The target is a DUF3297 family protein from Alphaproteobacteria, or possibly one domain of it: MTSPDIALPDRLSVDPDSPFHDEALLAKGIGIRFNGVEKTNVEEYCLSEGWVRVAAGAAKDRFGKQMTIKLKGKVEAFLKGE

The starting design is a 75-residue minibinder: SNNENKNKNGFESEAMVKEIIEDIKDALRQIKSNKDADEEDIREFKDFLEKFYDIIKENGYDEYLDDIEKIMKKL

Modelled complex:
Amino acid sequence: MTSPDIALPDRLSVDPDSPFHDEALLAKGIGIRFNGVEKTNVEEYCLSEGWVRVAAGAAKDRFGKQMTIKLKGKVEAFLKGE
Amino acid sequence: SNNENKNKNGFESEAMVKEIIEDIKDALRQIKSNKDADEEDIREFKDFLEKFYDIIKENGYDEYLDDIEKIMKKL
Repeated sequence: MTSPDIALPDRLSVDPDSPFHDEALLAKGIGIRFNGVEKTNVEEYCLSEGWVRVAAGAAKDRFGKQMTIKLKGKVEAFLKGE
Repeated sequence: SNNENKNKNGFESEAMVKEIIEDIKDALRQIKSNKDADEEDIREFKDFLEKFYDIIKENGYDEYLDDIEKIMKKL
């Protein structure tokens, strides 16, 4: 039990309505580095396509959905504490 | 002015607003470079800007409104 399974998925979202949502994985504490700098407002990432979606704070659209903007760049995901 | 701070419930800190604005500027730079700009991504960005403008105005972050307006003009 010394080799934990820490392979992070190619795409992961905090939006519970997303097909890329994984509550158990998110509970472990996921960090994102974007273009070499840790970002804390990331709502979704995709490693193979090289983008993140970042949130506008607690802002929501008129349908109650979190507002995000897509940024293309170098994306790394990691388990926090490591 | 007595209760202006009660209208800032949408954002935890000014640092968060500044970070979002830097992300917006980065997105604008990516669009203006015309490398892989997709019209749907541009439309989504414009919609984001319009709504973000209203939200920061509603939450008392008026000092950043001019920055957003300038970015909108470049689209």

The target site combines strand residues, including Arg53, Val54 and Thr68 through Lys72, with loops carrying Lys39, Ala56 through Arg62, and Met67. The binder meets it with two helices and neighbouring loops. All structures and binding outcomes here are computed, not measured. Every change is made to the binder, starting from the best design so far and judged against it.

## Round 1: F45H

Phe45, in helix 2, rests against target Ile69. After F45H, the predicted affinity is lower. Histidine keeps that contact, but its smaller, polar ring probably suits an aliphatic partner less well.

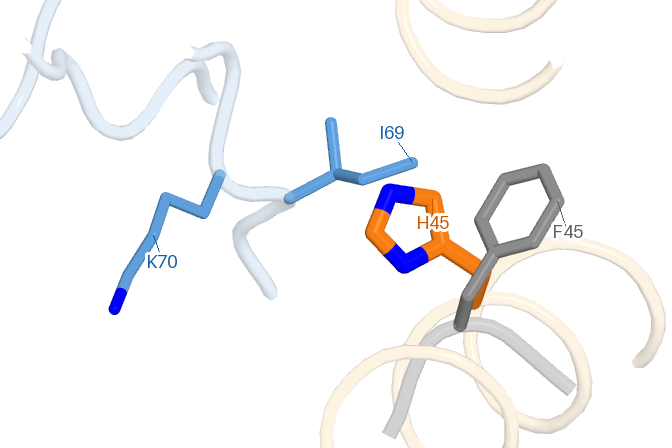
F45H near target Ile69 and Lys70, with the old side chain gray, the new one orange and target residues blue. Throughout, dashed lines are the polar contacts of just the one model drawn; the text counts only contacts that most of the models share.

## Round 2: D23A/Q30N/D36Y/E44K

Asp23 in helix 1 and Glu44 in helix 2 form salt bridges to target Lys39 and Arg53, respectively. Gln30 and loop residue Asp36 hydrogen-bond to target Lys72. All told, this variant is predicted to bind far more weakly. No reliable complex emerges, and removing both bridging acids may contribute.

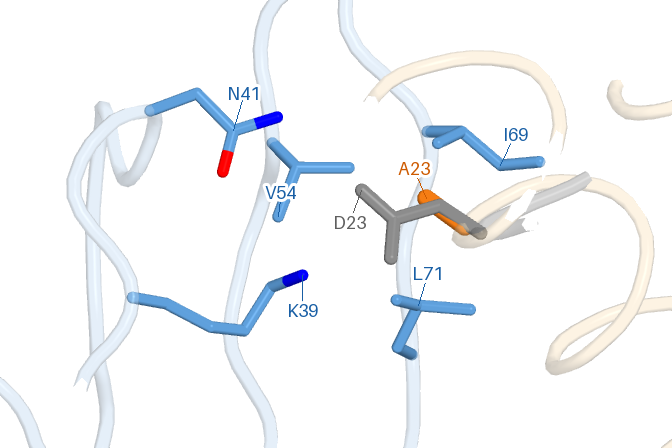
D23A, laid onto the earlier pose, near target Lys39, Asn41 and Val54.

## Round 3: F48W

Phe48, in helix 2, lies across target Ala56, Met67, Thr68 and Ile69. For F48W, the computed verdict is unfavorable. Tryptophan keeps these partners and adds a hydrogen bond to the Thr68 backbone, while binder Lys51 loses target Asp61. The larger ring may fit less comfortably.

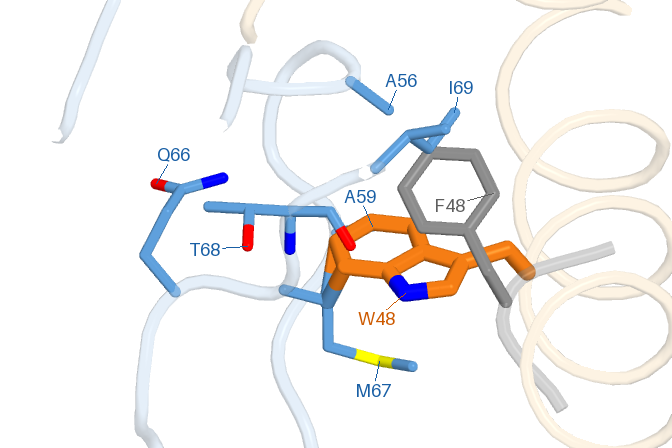
F48W among target Ala56, Met67, Thr68 and Ile69.

## Round 4: F11W/I20F/F48W

Loop residue Phe11 touches target Ala56 and Gly57, Ile20 in helix 1 touches Ala56, and Phe48 covers the patch just described. Enlarging all three is expected to make the binder less potent. Phe20 additionally reaches target Val54, Ala55 and Ile69, and both tryptophans keep the old partners. More contact need not mean a better fit.

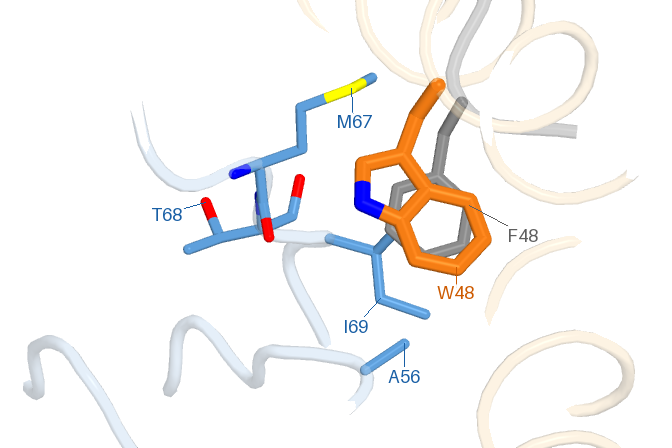
F48W beside target Ala56 and Met67 through Ile69.

## Round 5: D23N/E44Q/I55F

Asp23 and Glu44 hold their salt bridges, and Ile55 in helix 2 contacts target Ala59. In predicted binding, D23N/E44Q/I55F is on par with the best design so far, and is not kept. The amides hydrogen-bond to target Lys39 and Arg53, and Phe55 touches Ala58. Neutral hydrogen bonds can apparently stand in for the charge pairs here.

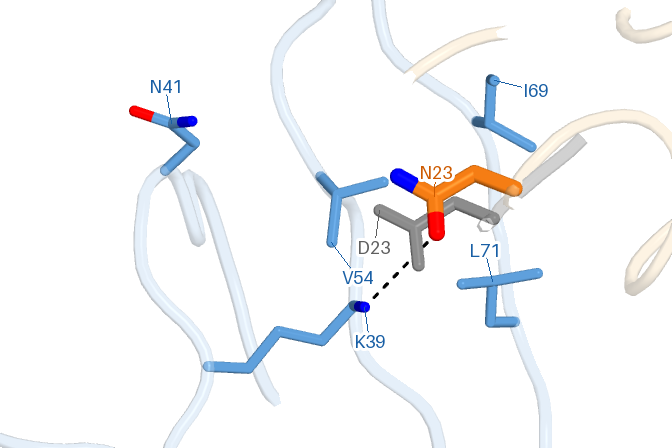
D23N near target Lys39, Asn41, Val54 and Leu71.

## Round 6: F11H/I24W/F48E

Phe11 and Phe48 both contact target Ala56, while Ile24 in helix 1 grazes Ile69. If F11H/I24W/F48E is applied, predicted binding falls sharply. The binder has no dependable placement. A charge on the nonpolar patch is one plausible cause, and crowding by Trp24 another.

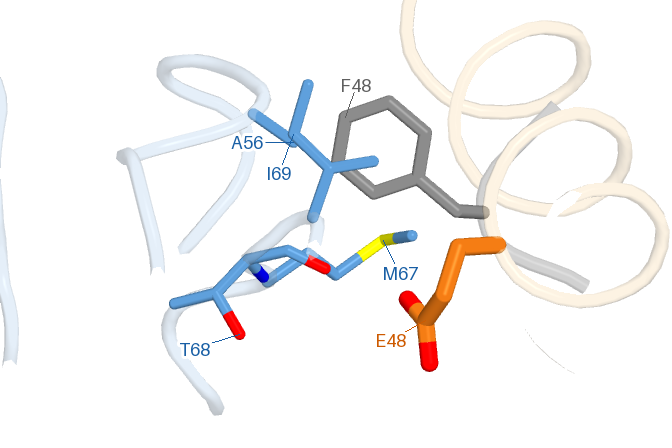
F48E with target Ala56, Met67, Thr68 and Ile69.

## Round 7: D41L

Asp41, in helix 2, only brushes target Lys70 and Lys72. After D41L, the predicted affinity is higher, and the change is carried forward. Leucine merely skims Lys70, so the contacts do not explain the gain.

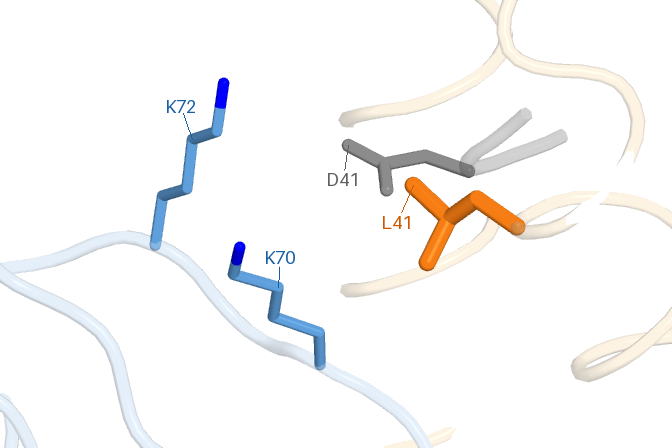
D41L beside target Lys70 and Lys72.

## Round 8: E19P/D23F/A27M/L41M

In helix 1, Glu19 and Asp23 pair with target Lys39, and Ala27 sits at the edge of Ile69 and Leu71. Leu41 skims target Lys70. Overall, this variant is modelled as binding much more weakly. Its position on the target is uncertain. Proline may disrupt the helix, and the bulkier residues may crowd the interface.

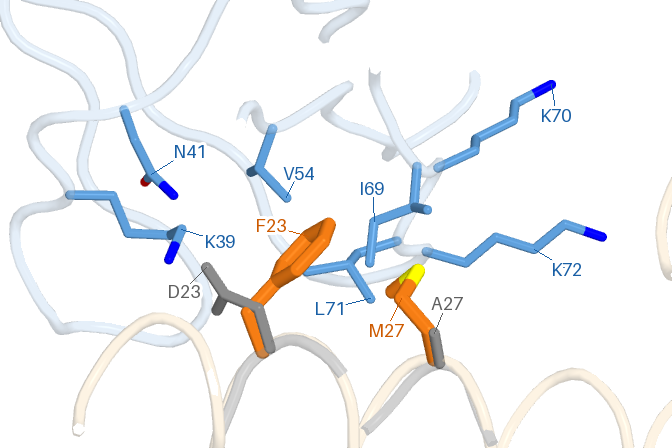
D23F and A27M, laid onto the earlier pose, near target Lys39, Val54, Ile69 and Leu71.

## Round 9: E19D/I24V/Q30R

Glu19 pairs with target Lys39, Ile24 grazes Ile69, and Gln30 contacts Leu71 and the Lys72 backbone. The computed verdict on E19D/I24V/Q30R is strongly unfavorable. No trustworthy complex results. Arginine near target Lys72 could be repelled, though the two shortened side chains may also matter.

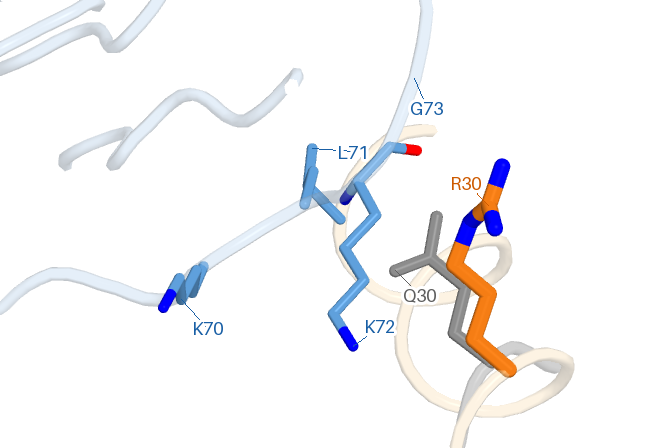
Q30R, laid onto the earlier pose, near target Lys70 through Gly73.

## Round 10: F45M

Phe45 still rests on target Ile69. F45M is expected to leave the binder far less potent. The model cannot place it with confidence. Since histidine also fares poorly, this position seems to need a ring that is both rigid and nonpolar, perhaps partly to support the binder's own fold.

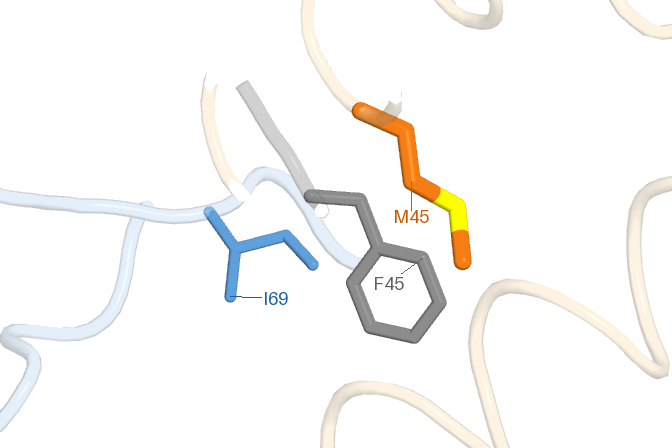
F45M next to target Ile69.

## Round 11: D23L/Q30N/L41D

Asp23 bonds to target Lys39 and Asn41 but also lies against nonpolar Val54 and Leu71. Gln30 holds the target's Lys72 backbone, and Leu41 skims Lys70. In predicted binding, D23L/Q30N/L41D is superior, and becomes the best design so far.

The pose shifts. Leu23 settles against target Val54 and Ile69, Asn30 keeps the backbone bond, and the restored Asp41 now forms salt bridges to Lys70 and Lys72. Binder Glu19 loses its bridge to target Lys39. Leucine plausibly suits the nonpolar strand surface, while the shift lets aspartate make pairs it previously missed. No single change can be credited.

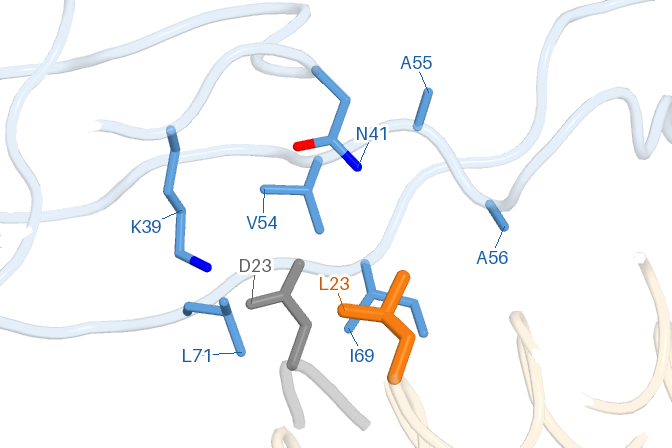
D23L near target Lys39, Val54, Ala56 and Ile69.

## Round 12: N30D/D38N/D41T

Asn30 bonds to the target's Lys72 backbone, loop residue Asp38 brushes Lys72, and Asp41 bridges Lys70 and Lys72. With N30D/D38N/D41T, predicted binding drops steeply. No clear docking arrangement remains. Threonine cannot form salt bridges and aspartate lacks asparagine's hydrogen-bond donor, so this end of the interface may lose its anchors.

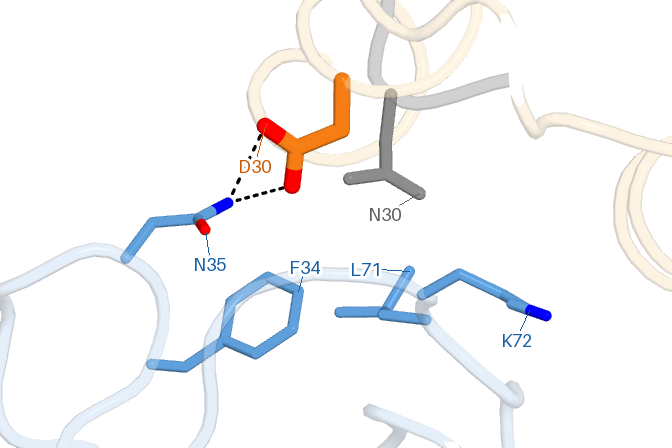
N30D near target Phe34, Leu71 and Lys72.

## Round 13: D26E/K32L/A37I/K51E

Asp26 and Lys32 in helix 1 and loop residue Ala37 make no lasting target contact. Lys51, in helix 2, grazes target Met67. After D26E/K32L/A37I/K51E, the predicted affinity is higher, and all four changes are carried forward.

Glu26 reaches target Lys39, Ile37 leans on Lys72, and Leu32 stays out of contact. Glu51 lies against target Asp61 and Met67 and engages Arg62 through both a salt bridge and a backbone hydrogen bond. Binder Asn34 also gains a bond to the target's Lys72 backbone. Acids reaching basic residues on either flank probably help, though their separate effects are unknown.

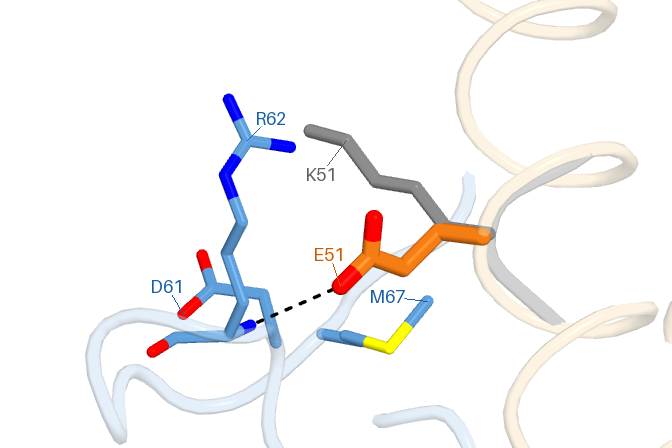
K51E with target Asp61, Arg62 and Met67.

## Round 14: I55L

Ile55 now contacts target Met67. All told, the I55L variant is predicted to bind about as well, and is not kept. Leucine makes the same contact, suggesting that either isomer supplies enough nonpolar surface.

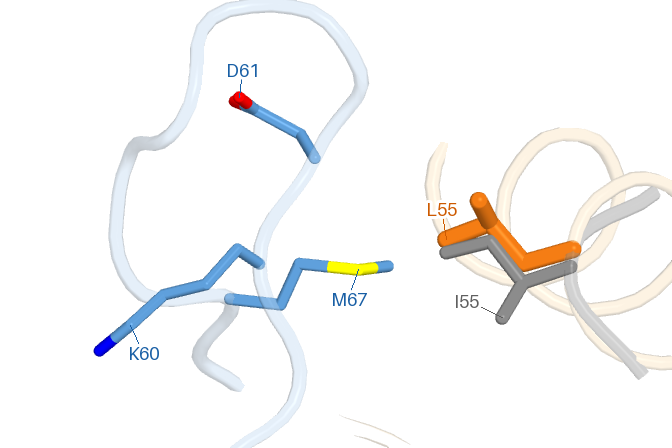
I55L near target Lys60, Asp61 and Met67.

## Round 15: E44N/E51R/I55V

Glu44 pairs with target Arg53, Glu51 with Arg62, and Ile55 touches Met67. The computed effect of E44N/E51R/I55V is strongly unfavorable. Asn44 has no stable partner, Arg51 switches to target Asp61, and Val55 hardly reaches Met67. The new salt bridge apparently cannot repay these losses along helix 2.

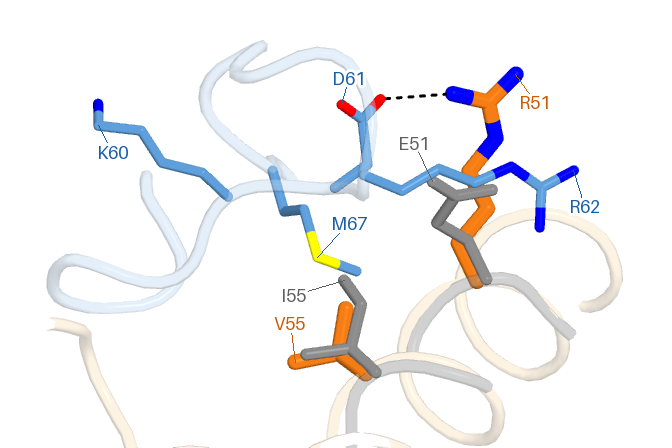
E51R and I55V near target Asp61, Arg62 and Met67.

## Round 16: D41L/E44Y/E51K

Asp41, Glu44 and Glu51 pair with target Lys70 and Lys72, Arg53, and Arg62, respectively. D41L/E44Y/E51K is expected to make the binder less potent. Leu41 rests on the lysines, Tyr44 hydrogen-bonds to target Thr68, and Lys51 pairs with Asp61. Binder Asn34 and Ile37 lose target Lys72. Stripping acids from a basic surface is the likely cost, and Leu41's earlier benefit may depend on the earlier pose.

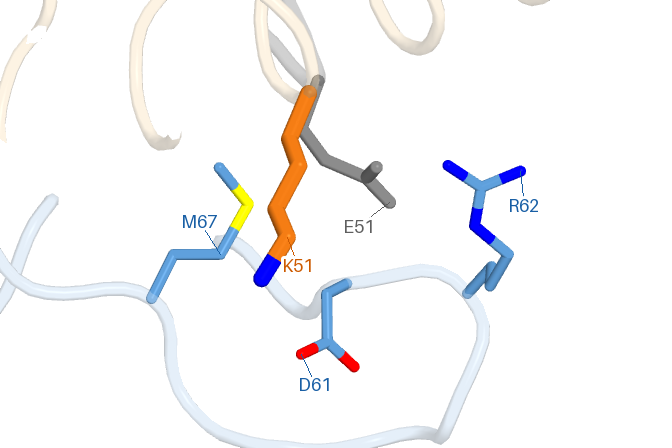
E51K beside target Asp61, Arg62 and Met67.

## Round 17: F11Y/E44K/F48Y/I55T

Phe11 now touches target Ala59, Glu44 pairs with Arg53, Phe48 covers the central patch, and Ile55 meets Met67. In predicted binding, this variant is inferior to the best design so far. It docks differently: Tyr11 and Thr55 lose contact, Lys44 grazes target Met67, and Tyr48 touches only Gly57 and Met67. Charge reversal and added hydroxyls may together disfavor the previous arrangement.

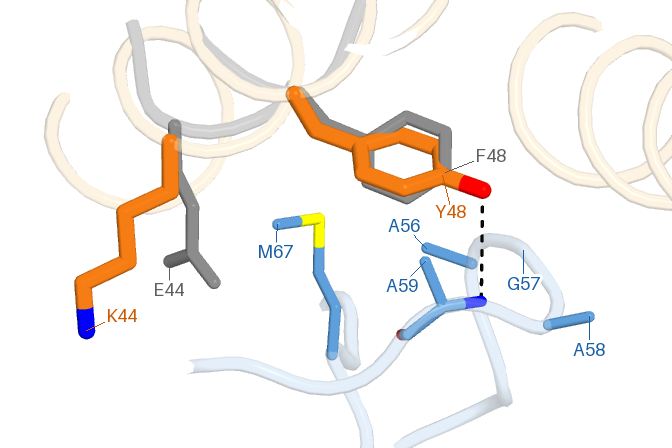
F48Y and E44K, with the old binder laid onto the new pose, near target Ala56 through Ala59 and Met67.

## Round 18: N34H/D36Y/F48N/I55V

Loop residues Asn34 and Asp36 hydrogen-bond to target Lys72, while Phe48 and Ile55 share Met67. If N34H/D36Y/F48N/I55V is applied, predicted binding goes down. Tyr36 keeps its backbone-mediated bond, but His34 only leans on Lys72. Asn48 and Val55 scarcely reach the target, and binder Glu51 loses target Arg62 and sits near the like-charged Asp61. Smaller side chains probably loosen the hold of helix 2.

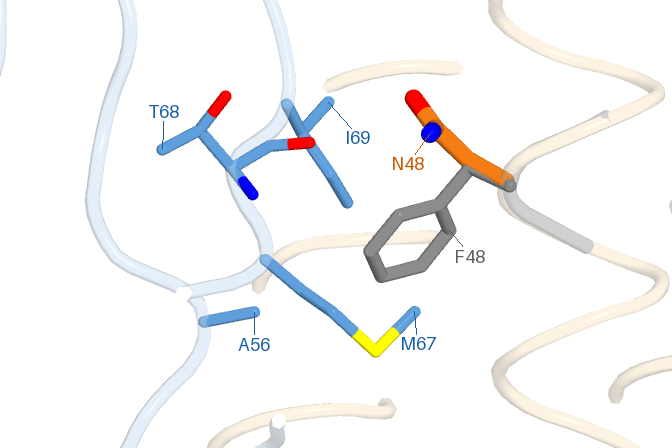
F48N near target Ala56, Met67, Thr68 and Ile69.

## What the predictions favor

The best design overall comes from round 13 and is predicted to bind far better than the start, with a confidently modelled interface. It carries D23L/D26E/Q30N/K32L/A37I/K51E: SNNENKNKNGFESEAMVKEIIELIKEALRNILSNKDIDEEDIREFKDFLEEFYDIIKENGYDEYLDDIEKIMKKL

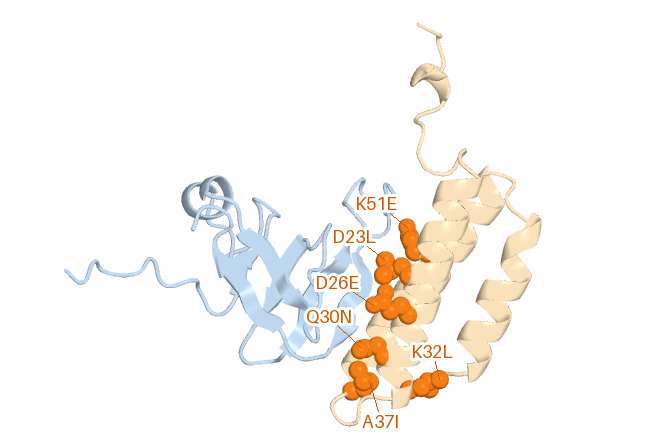
The final complex, with the target pale blue, the binder pale orange and side chains that differ from the start as orange spheres.

The predictions favor a nonpolar centre. Binder Ile20, Leu23 and Phe48 together cover target Val54, Ala56, Met67 and Ile69, with isoleucine or leucine at binder position 55 against Met67. Phenylalanine is preferred to the alternatives tried singly at positions 45 and 48.

Around that centre, they favor acids facing the target's basic residues: binder Glu26 to Lys39, Asp41 to Lys70 and Lys72, Glu44 to Arg53, and Glu51 to Arg62. Binder Asn30, Asn34 and the backbone of Asp36 add hydrogen bonds to target Lys72. This support comes mostly from grouped changes, so the pattern is firmer than any one pairing.

The things to avoid are positive charge at binder positions 44 and 51, oversized or polar replacements for Phe48, and short side chains at 55, again judging mainly from combinations.